# Substitutions in a nanobody against translation initiation factor IF-3

The target is translation initiation factor IF-3 from Pseudomonadota, possibly a single domain of it.

Target sequence: MGDCNISTPDNKQNRKNQEIRVPRVRVIGSDGEMVGVLSRDEALAKAEEEGLDLVEIQPQADPPVCKIMDFGKFKFEQQKMANEAKKKTKQVE

Starting nanobody, numbered sequentially along the chain: QVQLVETGGGLVQPGGSLRLSCTASGFISDNFLLTWYRQAPGKQRELVAVIFAGNGNTNYTDSVRGRFTISRDNTKNMVYLQMNSLKPEDTAVYYCNVDGYGSWGQGTQVTVSS

Modelled complex:
């Protein structure tokens, strides 16, 4: 009942790695550096070089924006942000 | 979910300046980007500037580099976009967002016209 919009529909399923189907993406590096606009294959190669994932964080942008990061950690942090919002909504004091 | 509200838009002359503000309500992880996007009429949304929540590093697209400055006030959970030397092609609705999280706000209209 108190959970309206805590899980945003837009964040339901970030595409990663081979799930990204667009030919070009804007890549932001794991440290926040603007790598630039790369082909999908170049972006995948950069993520693999670091042992990380290429995650599509903003598919609605042109070009779509991807970030190199650990997908598991990203999901954990998304869940943490959602849980913190939920705690404030559910506070009974 | 984090709520984001953009303000500060307006009508300015070419060469003018504006400062946009983004107020975030809610927790933002240090591992996430705070970003400005813009969308001109009839075009797709494009990235403008980023700032990392954790270390404060900033980056810009080439079209705005040297003219726009993104900054953050951690004490007020606010992000700013200082826009100098504005050009007609900067005309757009400007949005702030968090790195793949949250929905889009209404944005703030910036119009650069004589």
């Amino acid at each position: 009942m108190g959970d309206c919009n805590i899980s945003t529909p837009d964040n339901k399923q970030n595409r990663k790695n081979q799930e990204i189907r667009v030919p070009r993406v804007r890549v932001i590096g794991s440290d926040g550096e603007m790598v630039g606009v790369l082909s999908r294959d170049e972006a995948l190669a950069k993520a693999e070089e670091e042992g990380l994932d290429l995650v599509e964080i903003q598919p609605q942008a042109d070009p779509p924006v991807c970030k190199i990061m650990d997908f598991g950690k990203f999901k954990f942090e998304q869940q943490k942000m959602a849980n913190e919002a939920k705690k404030k909504t559910k506070q009974v004091e | 979910q984090v709520q984001l509200v953009e303000t500060g838009g307006g009508l300015v002359q070419p060469g003018g300046s504006l400062r946009l503000s983004c107020t975030a309500s809610g927790f933002i992880s240090d591992n996430f980007l705070l970003t400005w996007y813009r969308q001109a009429p009839g075009k797709q949304r494009e990235l403008v500037a980023v700032i990392f929540a954790g270390n404060g590093n900033t980056n810009y697209t080439d079209s705005v580099r040297g003219r726009f400055t993104i900054s953050r006030d951690n004490t007020k959970n606010m992000v700013y976009l200082q826009m100098n030397s504005l050009k007609p092609e900067d005309t757009a609705v400007y949005y702030c967002n968090v790195d793949g999280y949250g929905s889009w706000g209404q944005g703030t209209q910036v119009t650069v016209s004589s």

All structures and changes in binding described here come from prediction, not measurement.

## Step 1: S29R/F32H/G102D

What happens when CDR1 gains arginine and histidine, and CDR3 an aspartate?

Result: The variant is far inferior by the score to its parent, the best design so far, and has no reliable pose. In the parent, binder S29 hydrogen-bonds to target E77, F32 packs against the target's helical F74, E77, Q78 and M81, and G102 makes no steady contact. Polar histidine may suit that largely nonpolar patch poorly.

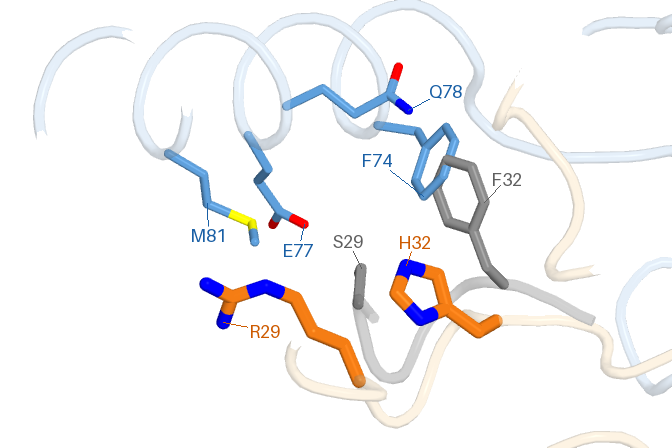
F32H and S29R near target F74, E77, Q78 and M81, with old side chains gray, new ones orange and target residues blue. Only one of the repeated predictions is pictured each time, with dashes for its possible hydrogen bonds; the text follows the consensus of the predictions, so the two can differ.

## Step 2: F52E/G54R

How do opposite charges fare in CDR2?

Result: They are predicted to be very damaging, leaving the pose uncertain. Binder G54 has no steady partner, but F52 rests on target D31, G32 and K67, where glutamate might be repelled by D31.

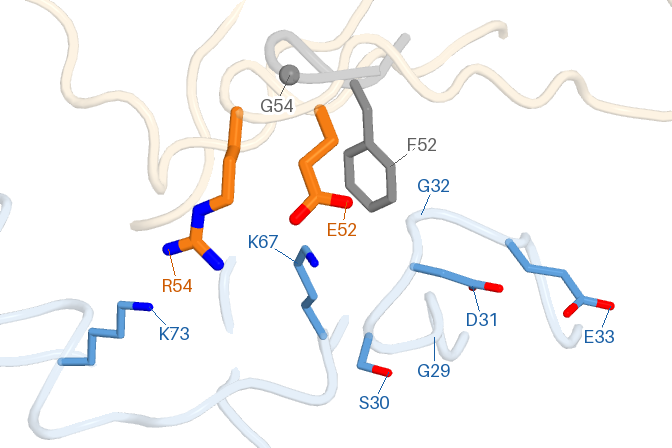
F52E and G54R near target D31, G32, E33 and K67.

## Step 3: F32D/L33I/S103K

What about aspartate and isoleucine in CDR1, with lysine in CDR3?

Result: The modelled interface deteriorates sharply, and no dependable pose emerges. Binder D32 would put a negative charge near target E77, while isoleucine reshapes the side chain that packs on target I28 and K67. Binder S103 has no steady contact to lose.

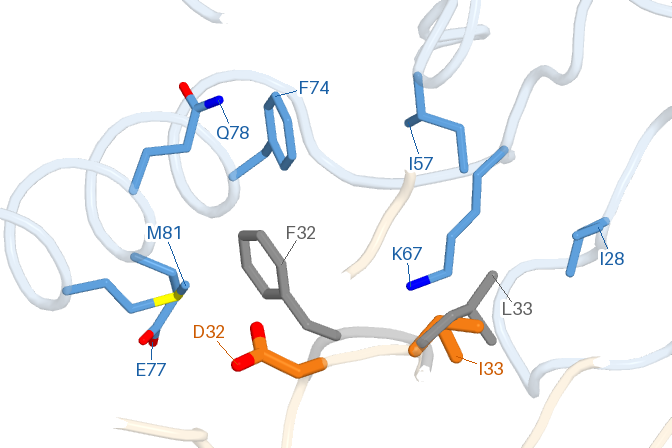
L33I and F32D laid onto the parent's pose, near target I28, K67, F74 and E77.

## Step 4: N57G/N97S

What follows from shrinking asparagines in CDR2 and CDR3?

Result: The pair is predicted to impair binding severely, with no clear pose. Binder N57 and N97 only graze target D31 and Q58, respectively, so the contacts do not explain this.

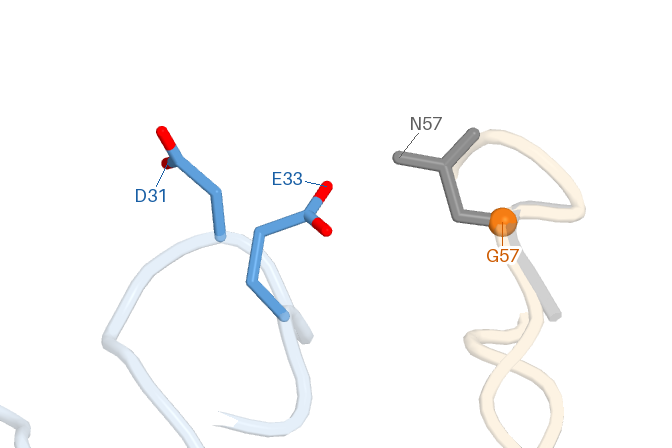
N57G laid onto the parent's pose, near target D31 and E33.

## Step 5: S29D/F32H/V50K

How does histidine at 32 fare alongside new charges in CDR1 and CDR2?

Result: This variant is far inferior by the score and cannot be placed reliably. Binder F32 is again replaced, and D29 would face the like-charged target E77. Binder V50 only brushes target G32 in the parent.

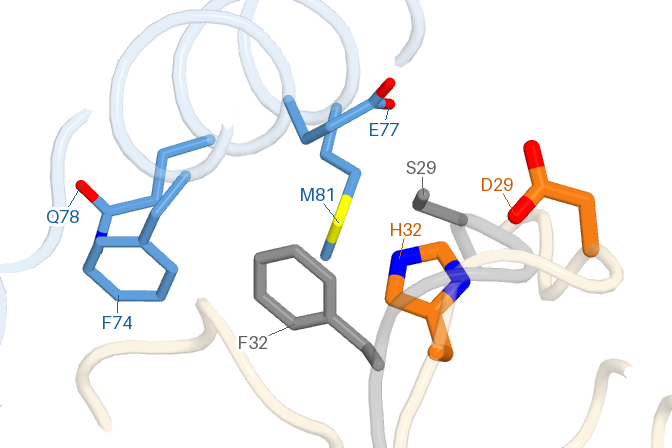
F32H and S29D laid onto the parent's pose, near target F74, E77, Q78 and M81.

## Step 6: S29Y/N59F

What do aromatic rings in CDR1 and CDR2 bring?

Result: They are predicted to be highly damaging, and the pose is unresolved. Binder N59 lies against target M34 and hydrogen-bonds to the backbone of target G32, a bond phenylalanine's side chain cannot make. Tyrosine may also be too long to reproduce serine's bond to target E77.

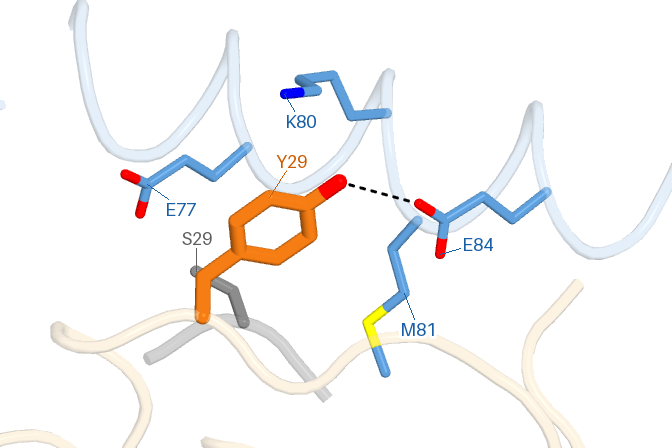
S29Y near target E77, K80, M81 and E84.

## Step 7: F52M/D99E

What comes of methionine in CDR2 and a longer acid in CDR3?

Result: The modelled interface improves, and this becomes the parent. Binder D99 touches only target I57, whereas E99 also reaches F74 and forms a salt bridge with K67, plausibly thanks to its extra methylene. Binder M52 keeps only phenylalanine's contact with target D31, and framework T61 now meets target R26. Neither substitution is tested alone.

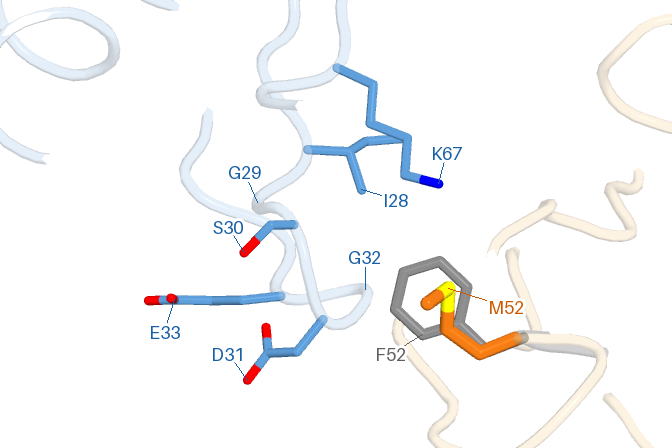
F52M near target D31, G32 and K67.

## Step 8: F32L/N97F/E99L

What if CDR1 takes a leucine, and CDR3 a phenylalanine and a leucine?

Result: Predicted binding suffers greatly, with no trustworthy pose. Binder L99 cannot form the salt bridge to target K67, L32 lacks the ring that covers the target helix, and F97 adds bulk near target Q58.

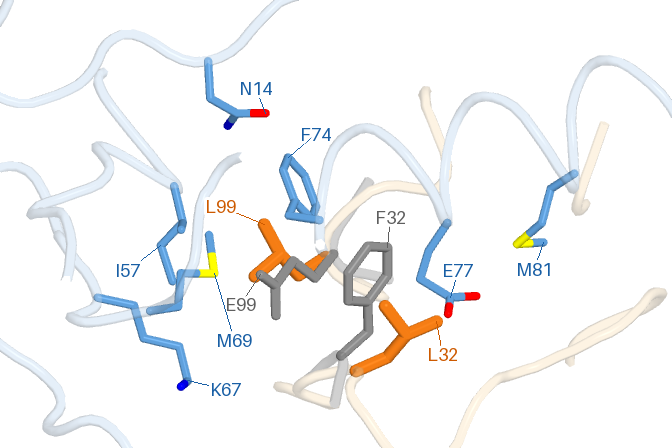
E99L and F32L near target I57, K67, F74 and M81.

## Step 9: S29A/G100F

How does alanine in CDR1 pair with phenylalanine in CDR3?

Result: The combination is far inferior by the score, its pose undetermined. Alanine removes the hydroxyl that bonds to target E77. Binder G100 scarcely touches target Q78, but replacing it may restrict the loop's shape.

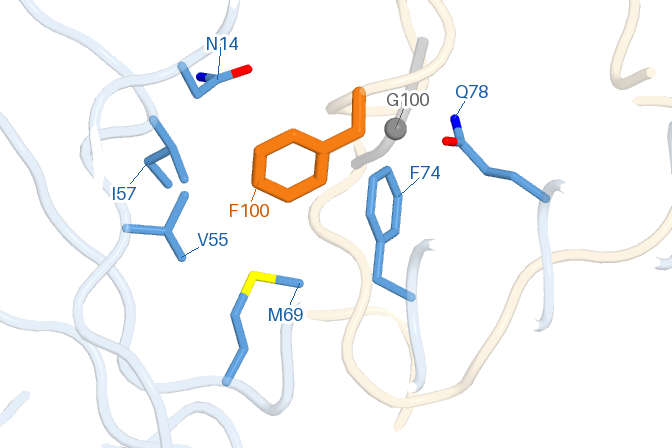
G100F near target N14, I57, F74 and Q78.

## Step 10: D30S/Y101K/G102L

What about serine in CDR1, with lysine and leucine in CDR3?

Result: The set is predicted to be advantageous and is carried forward. Binder position 101 trades packing on target M81 for a backbone hydrogen bond to Q58. L102 packs on target K12 and P59, where glycine had no steady contact.

Binder G100 gains a backbone bond to target N14 and E99 reaches target M69, although T61 leaves target R26. This suggests that CDR3 settles differently. Binder position 30 makes no steady contact before or after.

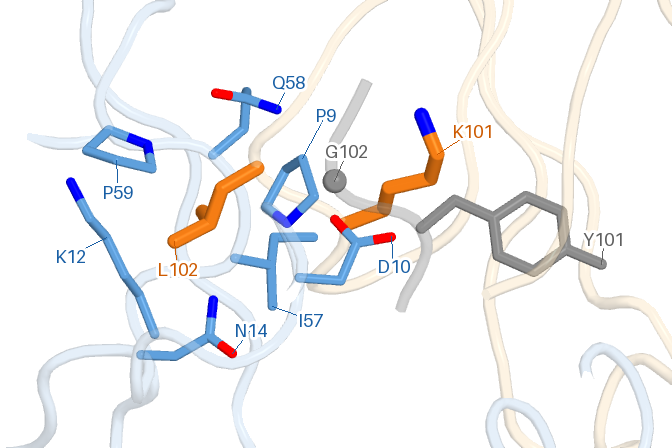
G102L and Y101K near target K12, N14, Q58 and P59.

## Step 11: L33F/G100T

What is the effect of larger residues in CDR1 and CDR3?

Result: The modelled interface deteriorates badly, leaving no credible pose. Phenylalanine may not fit where binder L33 meets target I28 and K67, and threonine could disturb binder G100's backbone bond to target N14.

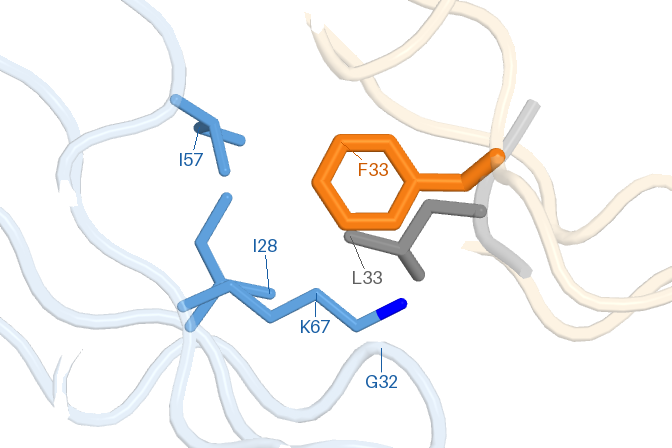
L33F near target I28, G32, I57 and K67.

## Step 12: F27Y/N31S

What do new hydroxyl groups do in CDR1?

Result: They are predicted to improve binding, giving a new parent. Binder Y27 keeps phenylalanine's packing on target K80, M81 and E84 and adds a hydrogen bond to E77. S31 preserves asparagine's backbone bond to target K67, and binder V98 now touches target M81. The tyrosine hydroxyl is a plausible contributor, though its effect is not isolated.

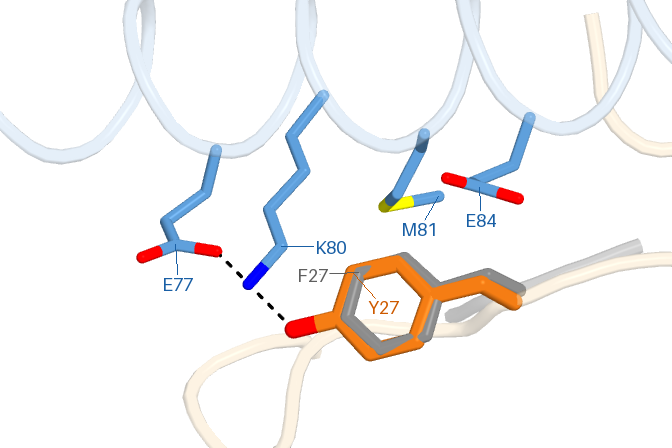
F27Y near target E77, K80, M81 and E84.

## Step 13: Y27W/N57R

How do tryptophan in CDR1 and arginine in CDR2 compare?

Result: They are predicted to be tolerated, with little change, so the parent stays. Binder W27 keeps target K80 and M81 but loses E84 and the bond to E77. At binder position 57, a salt bridge with target D31 replaces a hydrogen bond to its backbone. Target M81 gains binder S29 and loses V98. Gains and losses may cancel.

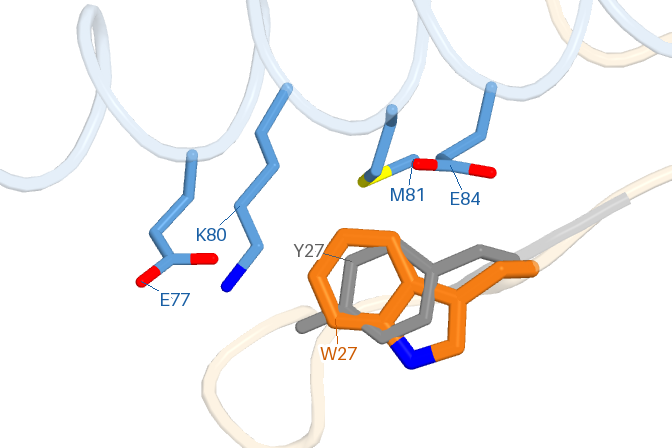
Y27W near target E77, K80, M81 and E84.

## Step 14: S31G/G100H/S103R

What happens with glycine in CDR1, plus histidine and arginine in CDR3?

Result: The variant is far inferior by the score. Binder G31 retains the backbone bond to target K67. H100 contacts target F74 and Q78 but forfeits glycine's backbone bonds to N14 and I57, and R103 loses serine's backbone bond to target D10. Binder V2 and Y27 also lose packing on the target helix. The new contacts apparently cannot compensate.

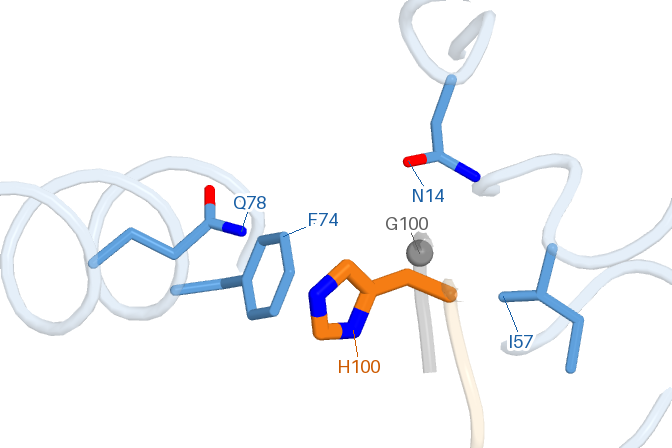
G100H near target N14, I57, F74 and Q78.

## Step 15: E99V/S103K

What if CDR3 gives up an acid and gains a base?

Result: The exchange is predicted to impair binding greatly. Binder V99 still packs on target I57 and F74 but loses M69 and the K67 salt bridge. K103 forms its own salt bridge with target D10, yet binder Y27, S31 and N59 lose their hydrogen bonds to the target. Glutamate may therefore help position the other loops.

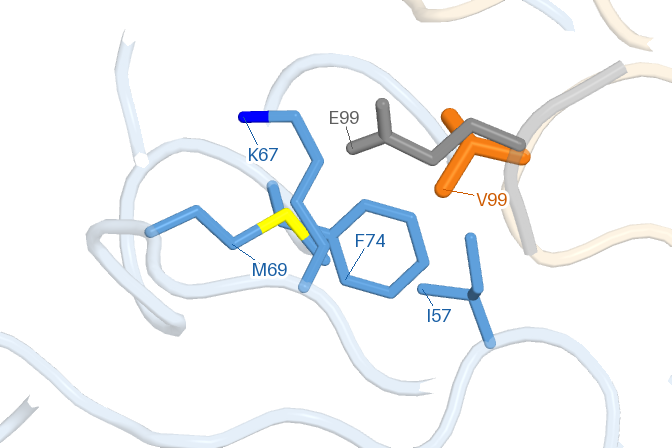
E99V near target I57, K67, M69 and F74.

## Step 16: G100D/K101Y/L102G

How does aspartate at 100 fare with the starting residues restored at 101 and 102?

Result: The modelled interface deteriorates markedly. Binder D100 bonds to target Q78 instead of N14 and I57, Y101 packs on target Q58 without the backbone bond, and G102 loses target P59 and Q60. Binder Y27 loses its bond to target E77, while V2 and V98 leave target M81. The loop's backbone pairing seems to come undone.

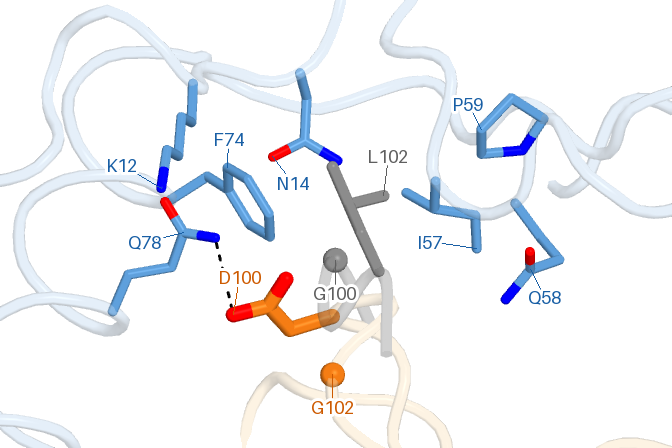
G100D and L102G near target N14, I57, P59 and Q78.

## Step 17: F32V/G100Q

What about valine in CDR1 and glutamine in CDR3?

Result: The pair is predicted to be severely damaging, with no convincing pose. Valine probably covers less of the target helix than binder F32, and glutamine may upset binder G100's backbone bonds to target N14 and I57.

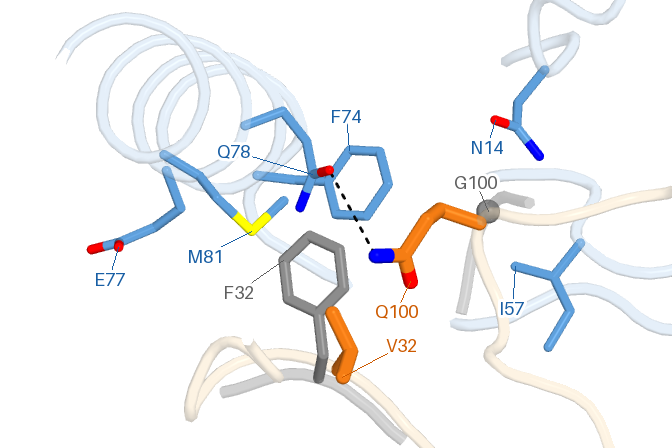
G100Q and F32V near target N14, I57, F74 and M81.

## What the predictions favor for this target

The best design comes from step 12 and carries F27Y/D30S/N31S/F52M/D99E/Y101K/G102L. It is far superior to the start by the score, and its interface is predicted with confidence.

Final sequence: QVQLVETGGGLVQPGGSLRLSCTASGYISSSFLLTWYRQAPGKQRELVAVIMAGNGNTNYTDSVRGRFTISRDNTKNMVYLQMNSLKPEDTAVYYCNVEGKLSWGQGTQVTVSS

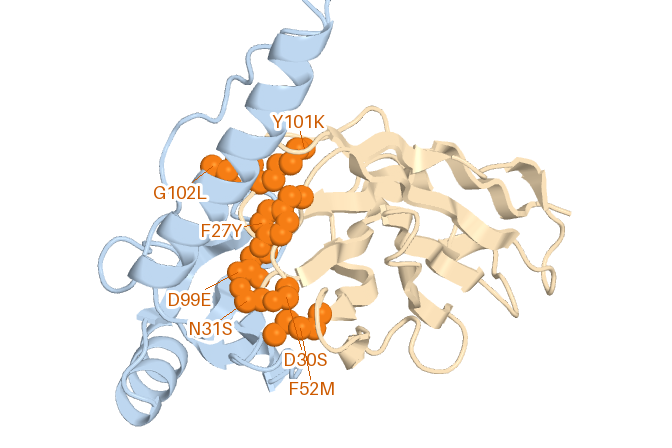
The whole final complex, with the target pale blue, the binder pale orange and side chains that differ from the start as orange spheres.

Against the target helix from F74 to E84, the predictions favor aromatic binder residues at 27 and 32, with the hydroxyls of Y27 and S29 bonding to target E77. Beside target K67, they favor binder L33 and a long acid, E99, which also packs on target I57, M69 and F74.

In CDR3, the favored G100, K101, L102 and S103 make backbone hydrogen bonds to target D10, N14, I57, Q58 and Q60, while leucine covers P59. Binder M52, N57 and N59 meet the target's D31 to M34 loop. Framework Y37, Q44, R45, L47 and W104, never varied here, contact target R26, Q58, Q60 to D62 and V65.

The predictions argue against replacing binder S29, F32, L33 or G100, or putting a nonpolar residue at 99, although each such change comes with other substitutions. They also discourage trading established hydrogen bonds for new side-chain contacts: even an added salt bridge need not improve predicted binding.